Designing a minibinder against a DUF4253 protein

The target is a DUF4253 domain-containing protein from Streptomyces.

Target sequence: MLKRVLPQFAPALVAGRADPLFGLEEAGYSFARGRWQQWPDDHAACVREFLHAWWEHSLTDPNAVVPAHQVFVLCAEASGTVGPWLADWEKRTGDLSDLRLAETAAAWEYELLGDNVPWHIGWYEHDEEKMRAELVAWLLGHAAVRLHESGAGVDLQHRIRLLGLTGEDRWTDPHWPGHCY

Starting binder sequence: MDDIRLLYHVERDLDKIIDGDLDVEEYKEYMHLIQYYFIKLNDDIDDPFFRRKLREFNRKLKEYTATDKEEHVYELIDIIIEMIEVLIEILA

Predicted complex (target, then binder):
Amino acid sequence: MLKRVLPQFAPALVAGRADPLFGLEEAGYSFARGRWQQWPDDHAACVREFLHAWWEHSLTDPNAVVPAHQVFVLCAEASGTVGPWLADWEKRTGDLSDLRLAETAAAWEYELLGDNVPWHIGWYEHDEEKMRAELVAWLLGHAAVRLHESGAGVDLQHRIRLLGLTGEDRWTDPHWPGHCY
Amino acid sequence: MDDIRLLYHVERDLDKIIDGDLDVEEYKEYMHLIQYYFIKLNDDIDDPFFRRKLREFNRKLKEYTATDKEEHVYELIDIIIEMIEVLIEILA
């Protein structure tokens, strides 16, 4: 079913006309549940090409309508992994990709500080901790340097730094949002 | 916005607190996660009663972290439940 309608459905997704109630993580989960990577080679290649093309579009095209962090969630849920998408992000340079990084970090930081994946209501429970750990490691490494060099907001940089702290060290830090209460 | 997701996380963390199989450090960690979510929600909803309860919550949380007294956990649970009830009404 999904593989027959994807060509007609894909333009609606890219234009932001998909149902916002369930978000893009549900669309990504539907791909994974359909086991698209086990489809005949030409259909699996079509899905792979679509996801990578959309990911590139979201990071590099000033006319992109859907935020990069939402496209990321679709790609991660569809593939069951975050690594390849983060690795692709590392290769893309320039002011727009830097802006998309700062926007994404700001969108993710409260979920990640809460020890959750930045997903709308937990559709995929078994790999969530692995994905969260990979995102946090990437944010503390590559992304943190890039945010600093591109001049992202100081408060955002501190909240990303807090991801590297645990327990009392985190909530006693002067930059913990509740510290001044 | 993601206010419903934030409320879901508050409810989940409260369930872990109520199950009562936690040490003092784990109670403090979950309470501070709930604090973080409430601060983000307070920025979004601009409700005087919720804001007053958030101040009460923060004051009690500071007392708990300073004293480790078990009775403060029960007081915090009561405040969290009241704040959840307000959020459900606002976000429904």

Nothing here rests on a binding measurement; all structures and outcomes are computed predictions.

The first mutant is F38L, and the predicted binding call is no appreciable change. Position 38, on the binder's second helix, makes no lasting contact with the target as either phenylalanine or leucine. Elsewhere, binder Arg5 loses a hydrogen bond to the backbone of target Trp119, at little apparent cost. The starting design remains the reference, the best design so far.

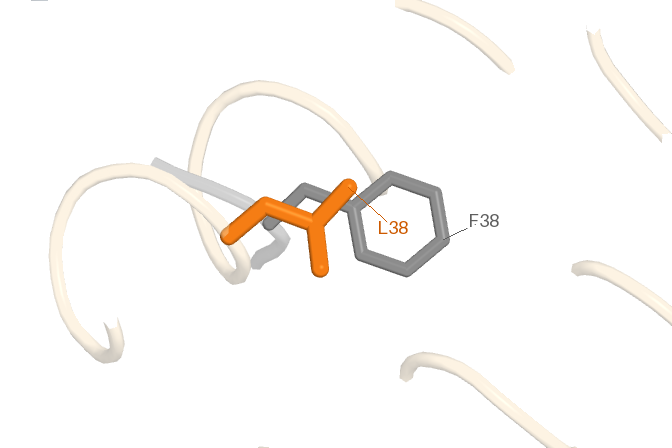
F38L, with no target residue near enough to draw; close-ups show the old side chain in gray, the new one in orange and target residues in blue. These views use one predicted model apiece and draw its polar contacts as dashes; the description keeps to bonds found in a majority of the models.

Y37F leaves the binder's predicted hold on the target tighter than the reference's. Tyr37, on the second helix, lies against target Gly114 and hydrogen-bonds to Asn116. Phenylalanine lacks the hydroxyl for that bond and meets target Tyr110 instead. The whole binder shifts: its Tyr8, His32 and Leu33 pick up target His120, Trp176 and Leu113, respectively, while Arg5 and His9 each lose a contact. The benefit may come from this reseating as much as from the ring itself. Y37F enters the reference.

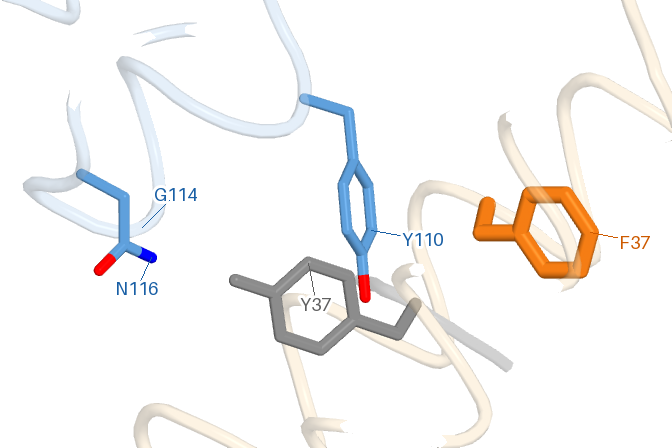
Y37F with target Tyr110, Gly114 and Asn116.

In this model, H9N and Y36K together appear to leave the binder worse at binding the target. On the first helix, Asn9 keeps the histidine's hydrogen bond to target Glu111 and trades contact with Tyr110 for His120. On the second, Tyr36 hydrogen-bonds to target Glu109 and Arg159 and touches Leu113, Trp176 and Pro177. Lysine loses both bonds and forms one to the backbone of Tyr110. A charge among these largely nonpolar groups could be costly, but this mutant cannot apportion the blame. Neither change is kept.

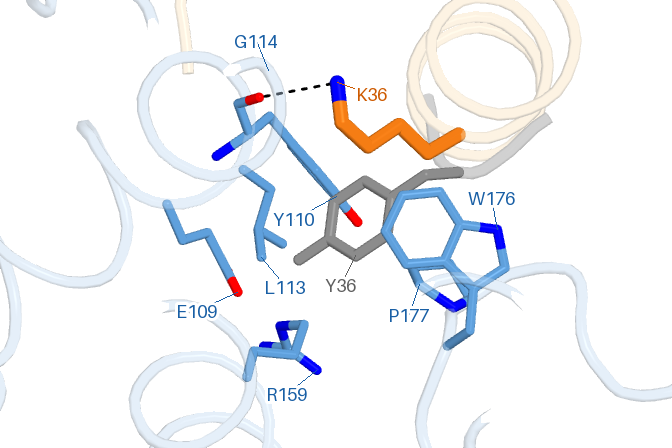
Y36K with target Glu109, Tyr110, Leu113, Arg159, Trp176 and Pro177.

The predicted binding call for D23S is a loss. This binder loop position has no stable target contact before or after, so the effect is presumably indirect. Binder His9 gains contact with target Asn116, but His32 leaves Trp176, Leu33 leaves Leu113, and Tyr36 loses its bond to Arg159. Asp23 stays.

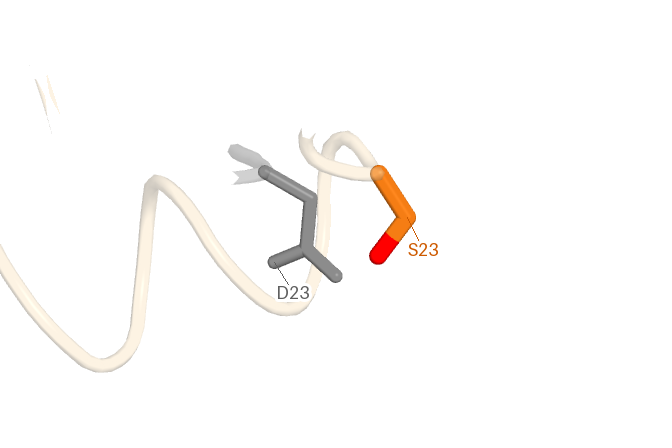
D23S, with no target residue within drawing range.

L6I loosens the modelled hold on the target. Both side chains, on the first helix, touch target Tyr110, but isoleucine branches nearer the backbone and may seat the helix differently. Binder Arg5 loses a salt bridge to target Glu25, and His32 and Leu33 again leave Trp176 and Leu113. New contacts with target Asn116 and Gly114 do not seem to compensate, and Leu6 is retained.

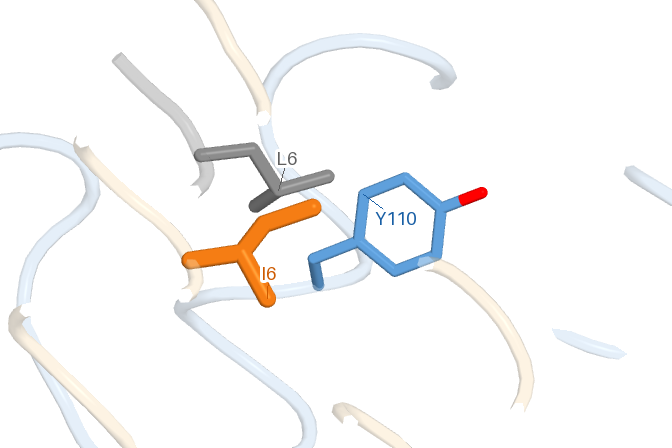
L6I beside target Tyr110.

With Q35M, the model suggests a binder that is worse at binding. Gln35, on the second helix, hydrogen-bonds to target Trp176. Methionine has no amide and rests against target Tyr181, which binder Leu54 now also reaches, while binder His32 loses Trp176. A polar link to the tryptophan seems worth more than the added nonpolar contact. The reference keeps Gln35.

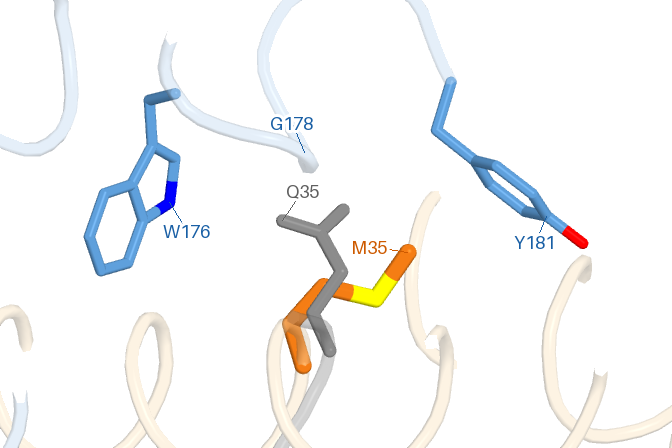
Q35M with target Trp176, Gly178 and Tyr181.

For R5E combined with Y36F, the predicted call is a large loss. In the reference, binder Arg5 touches target Leu21 and forms a salt bridge with target Glu25, while binder Tyr36 bonds to Glu109 and Arg159. The mutant cannot be placed reliably on the target, so its contacts are unknown. Reversing a charge beside a glutamate is a plausible cause, but the tyrosine hydroxyl disappears at the same time. Both changes are dropped.

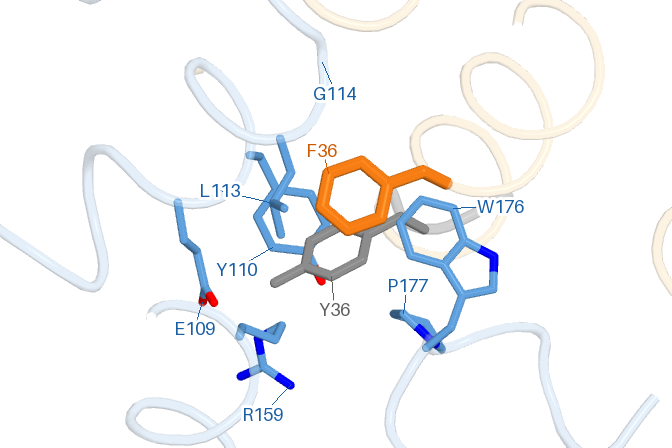
Y36F with target Glu109, Tyr110, Leu113, Arg159, Trp176 and Pro177.

R12L with K62D leaves the predicted hold far looser. Arg12, on the first helix, only grazes target Asn116, and Lys62, on the third, only brushes Tyr181; neither replacement keeps a lasting contact. Binder Glu29, His32 and Leu33 also lose contacts with target Gly167, Trp176 and Leu113. The pair makes the binder more negative, which may suit this acidic surface poorly, though neither change is tested alone. The reference stands.

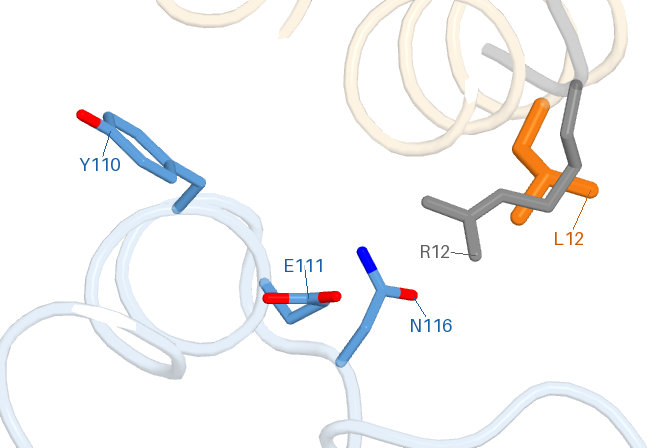
R12L with target Tyr110, Glu111 and Asn116.

In the model, Y36L appears to make the binder better at binding. Leucine gives up the tyrosine's hydrogen bonds to target Glu109 and Arg159 and nestles among Tyr110, Leu113, Trp176 and Pro177. The binder shifts again: its Arg5, His9 and Phe37 gain contacts with target Glu111, Asn116 and Gly114, while Leu6, Tyr8 and Leu33 each lose one. A compact, nonpolar side chain probably fits this hydrophobic patch well enough to outweigh the lost bonds. Y36L is carried forward.

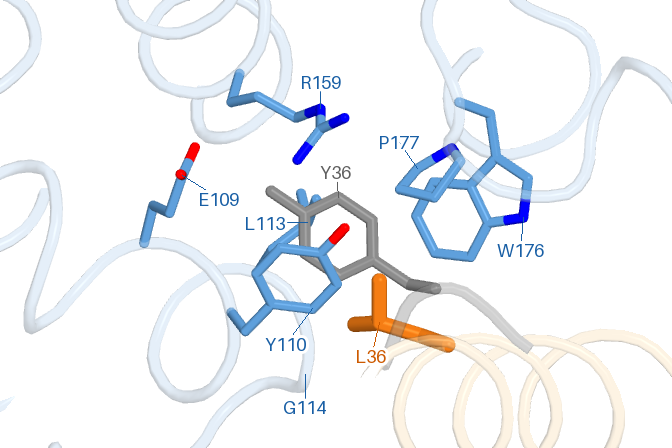
Y36L with target Glu109, Tyr110, Leu113, Arg159, Trp176 and Pro177.

The computed binding call for E29M is essentially no change. Glu29, on the second helix, forms a salt bridge with target Arg170 but sits near the like charge of Asp115. Methionine removes both the attraction and the repulsion and leans on target Trp171. These effects may roughly cancel, and the change is not adopted.

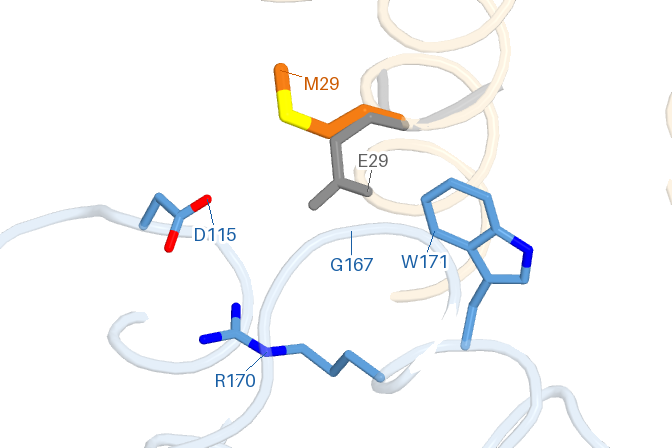
E29M with target Asp115, Arg170 and Trp171.

L36K leaves the predicted hold looser than the reference's. Lysine still touches target Tyr110, Leu113 and Trp176, and bonds to the Tyr110 backbone, but loses Pro177. Binder Phe37 moves from target Gly114 to Tyr110. With lysine now tested alone, there is firmer ground for inferring that this patch disfavors a positive charge. Leu36 remains.

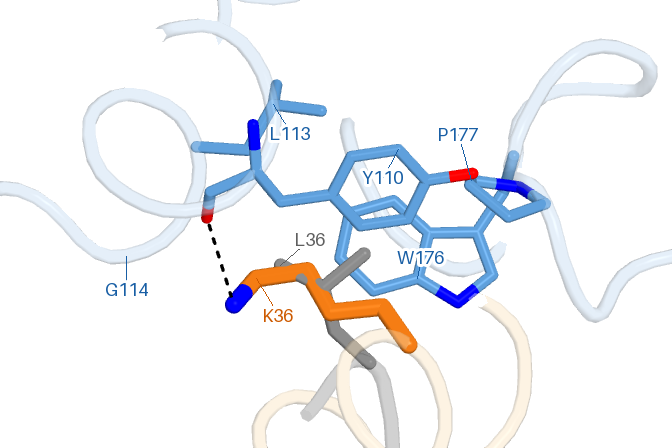
L36K with target Tyr110, Leu113, Trp176 and Pro177.

In this model, N58D appears to leave binding no better or worse. Asparagine and aspartate are similar in shape, and both lie against target Tyr181 from the third helix. That contact seems indifferent to the charge. The reference keeps Asn58.

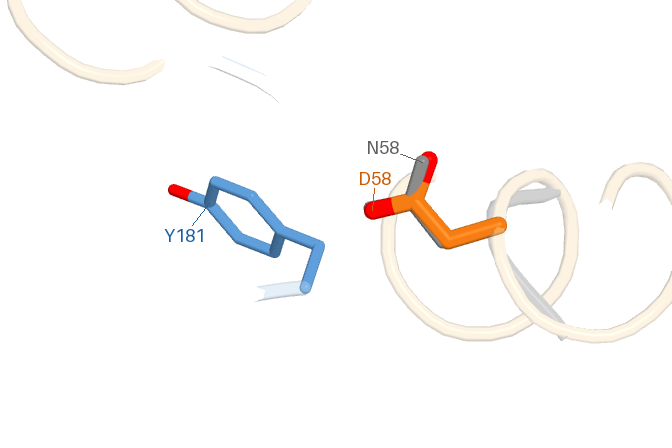
N58D beside target Tyr181.

The predicted call for H9L is a loss of binding. Binder His9 hydrogen-bonds to target Glu111 and touches both it and Asn116; leucine keeps only Asn116. Binder Arg5 also exchanges a backbone bond to target Pro118 for bonds to Val117 and Trp119. The likely cost is that a nonpolar side chain cannot partner the glutamate's carboxylate, so His9 stays.

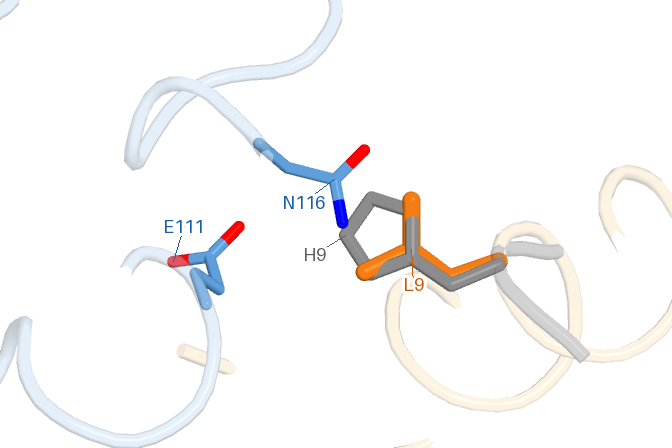
H9L with target Glu111 and Asn116.

H32F leaves the modelled hold about as it was. Either ring, projecting from the second helix, rests against target Trp171, although binder Thr65 loses touch with that tryptophan in the mutant. Ring contact may matter more here than the histidine's nitrogens. The change is set aside.

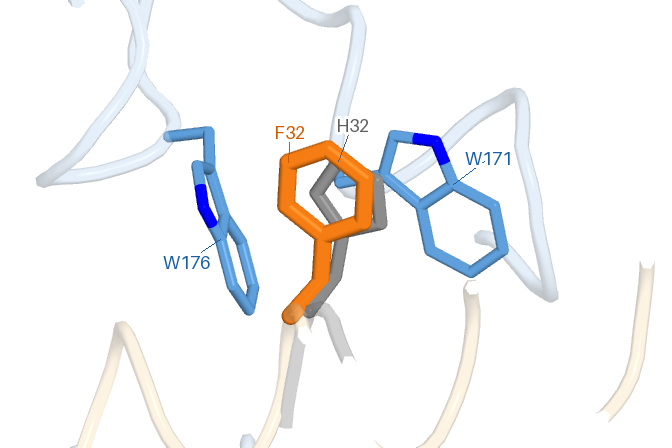
H32F with target Trp171 and Trp176.

K40Q appears, in the model, to make the binder worse at binding. Lysine and glutamine both contact target Tyr110 from the second helix, so the contacts do not explain the result. A positive charge may be useful near an aromatic ring on an acidic surface, but that is conjecture. Lys40 is retained.

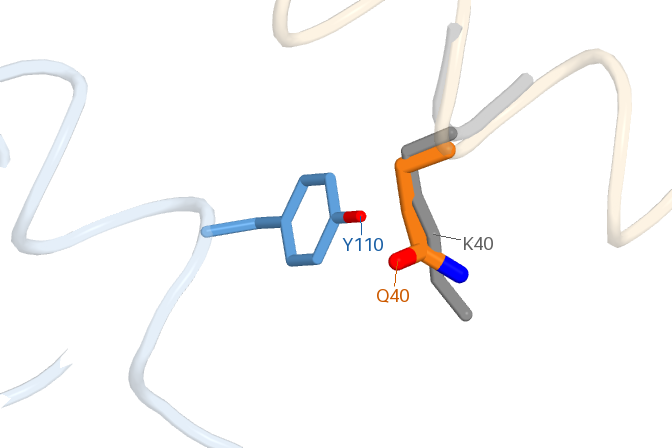
K40Q beside target Tyr110.

The predicted binding call for E29D is a gain. Aspartate keeps the negative charge on a side chain one carbon shorter. It gives up the salt bridge with target Arg170, but no longer crowds Asp115, and it touches Gly167 and hydrogen-bonds to Trp171. Methionine also removed the repulsion without a predicted gain, so the new bond and closer fit probably matter. E29D joins the reference.

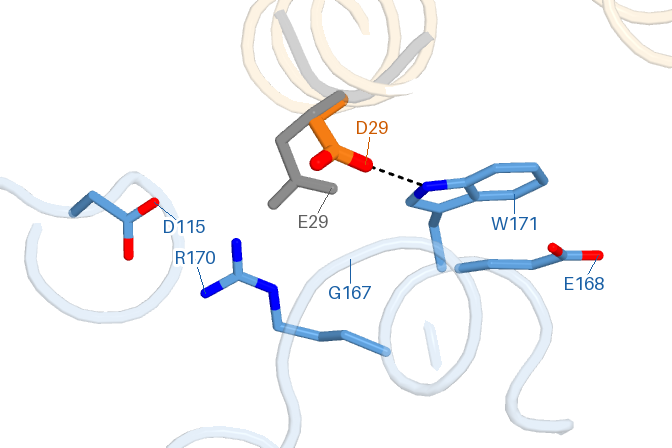
E29D with target Asp115, Gly167, Arg170 and Trp171.

D43R leaves the predicted hold much as it was. Asp43, on the second helix, has no lasting target contact, whereas the longer arginine reaches target Tyr110 and hydrogen-bonds to it. Such a bond at the edge of an interface may gain little over bonding to water. Asp43 stays.

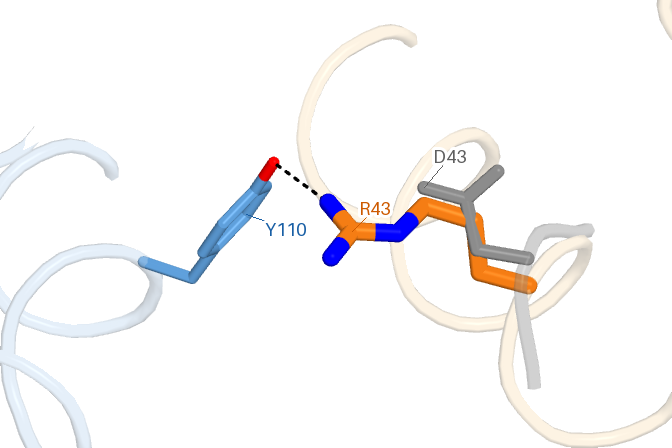
D43R beside target Tyr110.

In this model, L33K and T65V together appear to leave the binder better at binding. Lys33, on the second helix, preserves the leucine's contact with target Gly114 and adds a salt bridge to Asp115. Val65, on the third, touches target Trp171 as threonine does, with a methyl in place of the hydroxyl. Both the charge pairing and the more nonpolar contact could help, and their shares cannot be separated. Both changes are kept.

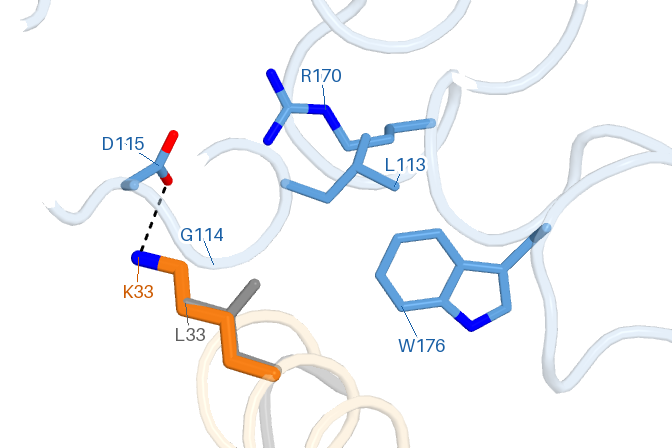
L33K with target Leu113, Gly114, Asp115 and Arg170.

The best design overall therefore carries E29D, L33K, Y36L, Y37F and T65V. It is predicted to bind far better than the starting design, with a confidently modelled interface.

Final binder sequence: MDDIRLLYHVERDLDKIIDGDLDVEEYKDYMHKIQLFFIKLNDDIDDPFFRRKLREFNRKLKEYVATDKEEHVYELIDIIIEMIEVLIEILA

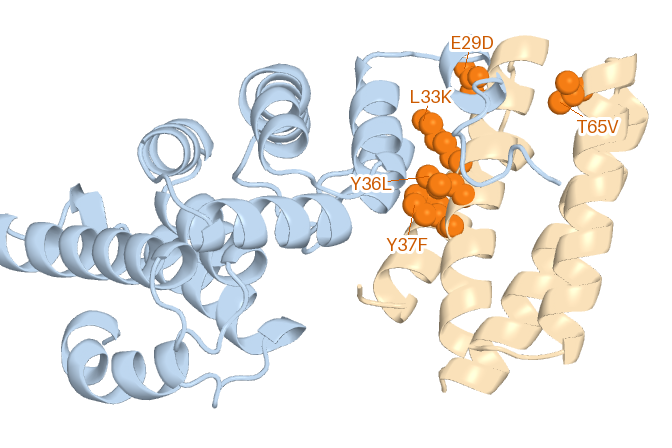
The final complex, with the target in pale blue, the binder in pale orange and side chains that differ from the start as orange spheres.

For this target, the predictions favor a second helix with a nonpolar center: leucine at binder position 36 among target Tyr110, Leu113, Trp176 and Pro177, and phenylalanine at 37 against Gly114. Around it, they favor Asp29 bonding to target Trp171, Gln35 bonding to Trp176, and Lys40 against Tyr110. Binder position 32 accepts histidine or phenylalanine against Trp171. Lys33 facing target Asp115 and Val65 against Trp171 are supported only as a pair.

On the first helix, the modelled interface uses binder Arg5 to pair with target Glu25 and Glu111, and His9 to bond to Glu111. Binder Ile39, Asn58 and Lys62 meet target Tyr181, with aspartate tolerated at 58.

The predictions argue against lysine at binder position 36, against nonpolar replacements for His9 or Gln35, and against L6I, D23S and K40Q. The largest predicted losses come from paired changes that remove positive charge and add negative charge, so, although no single residue can be blamed, they favor keeping Arg5, Arg12 and Lys62 on the binder.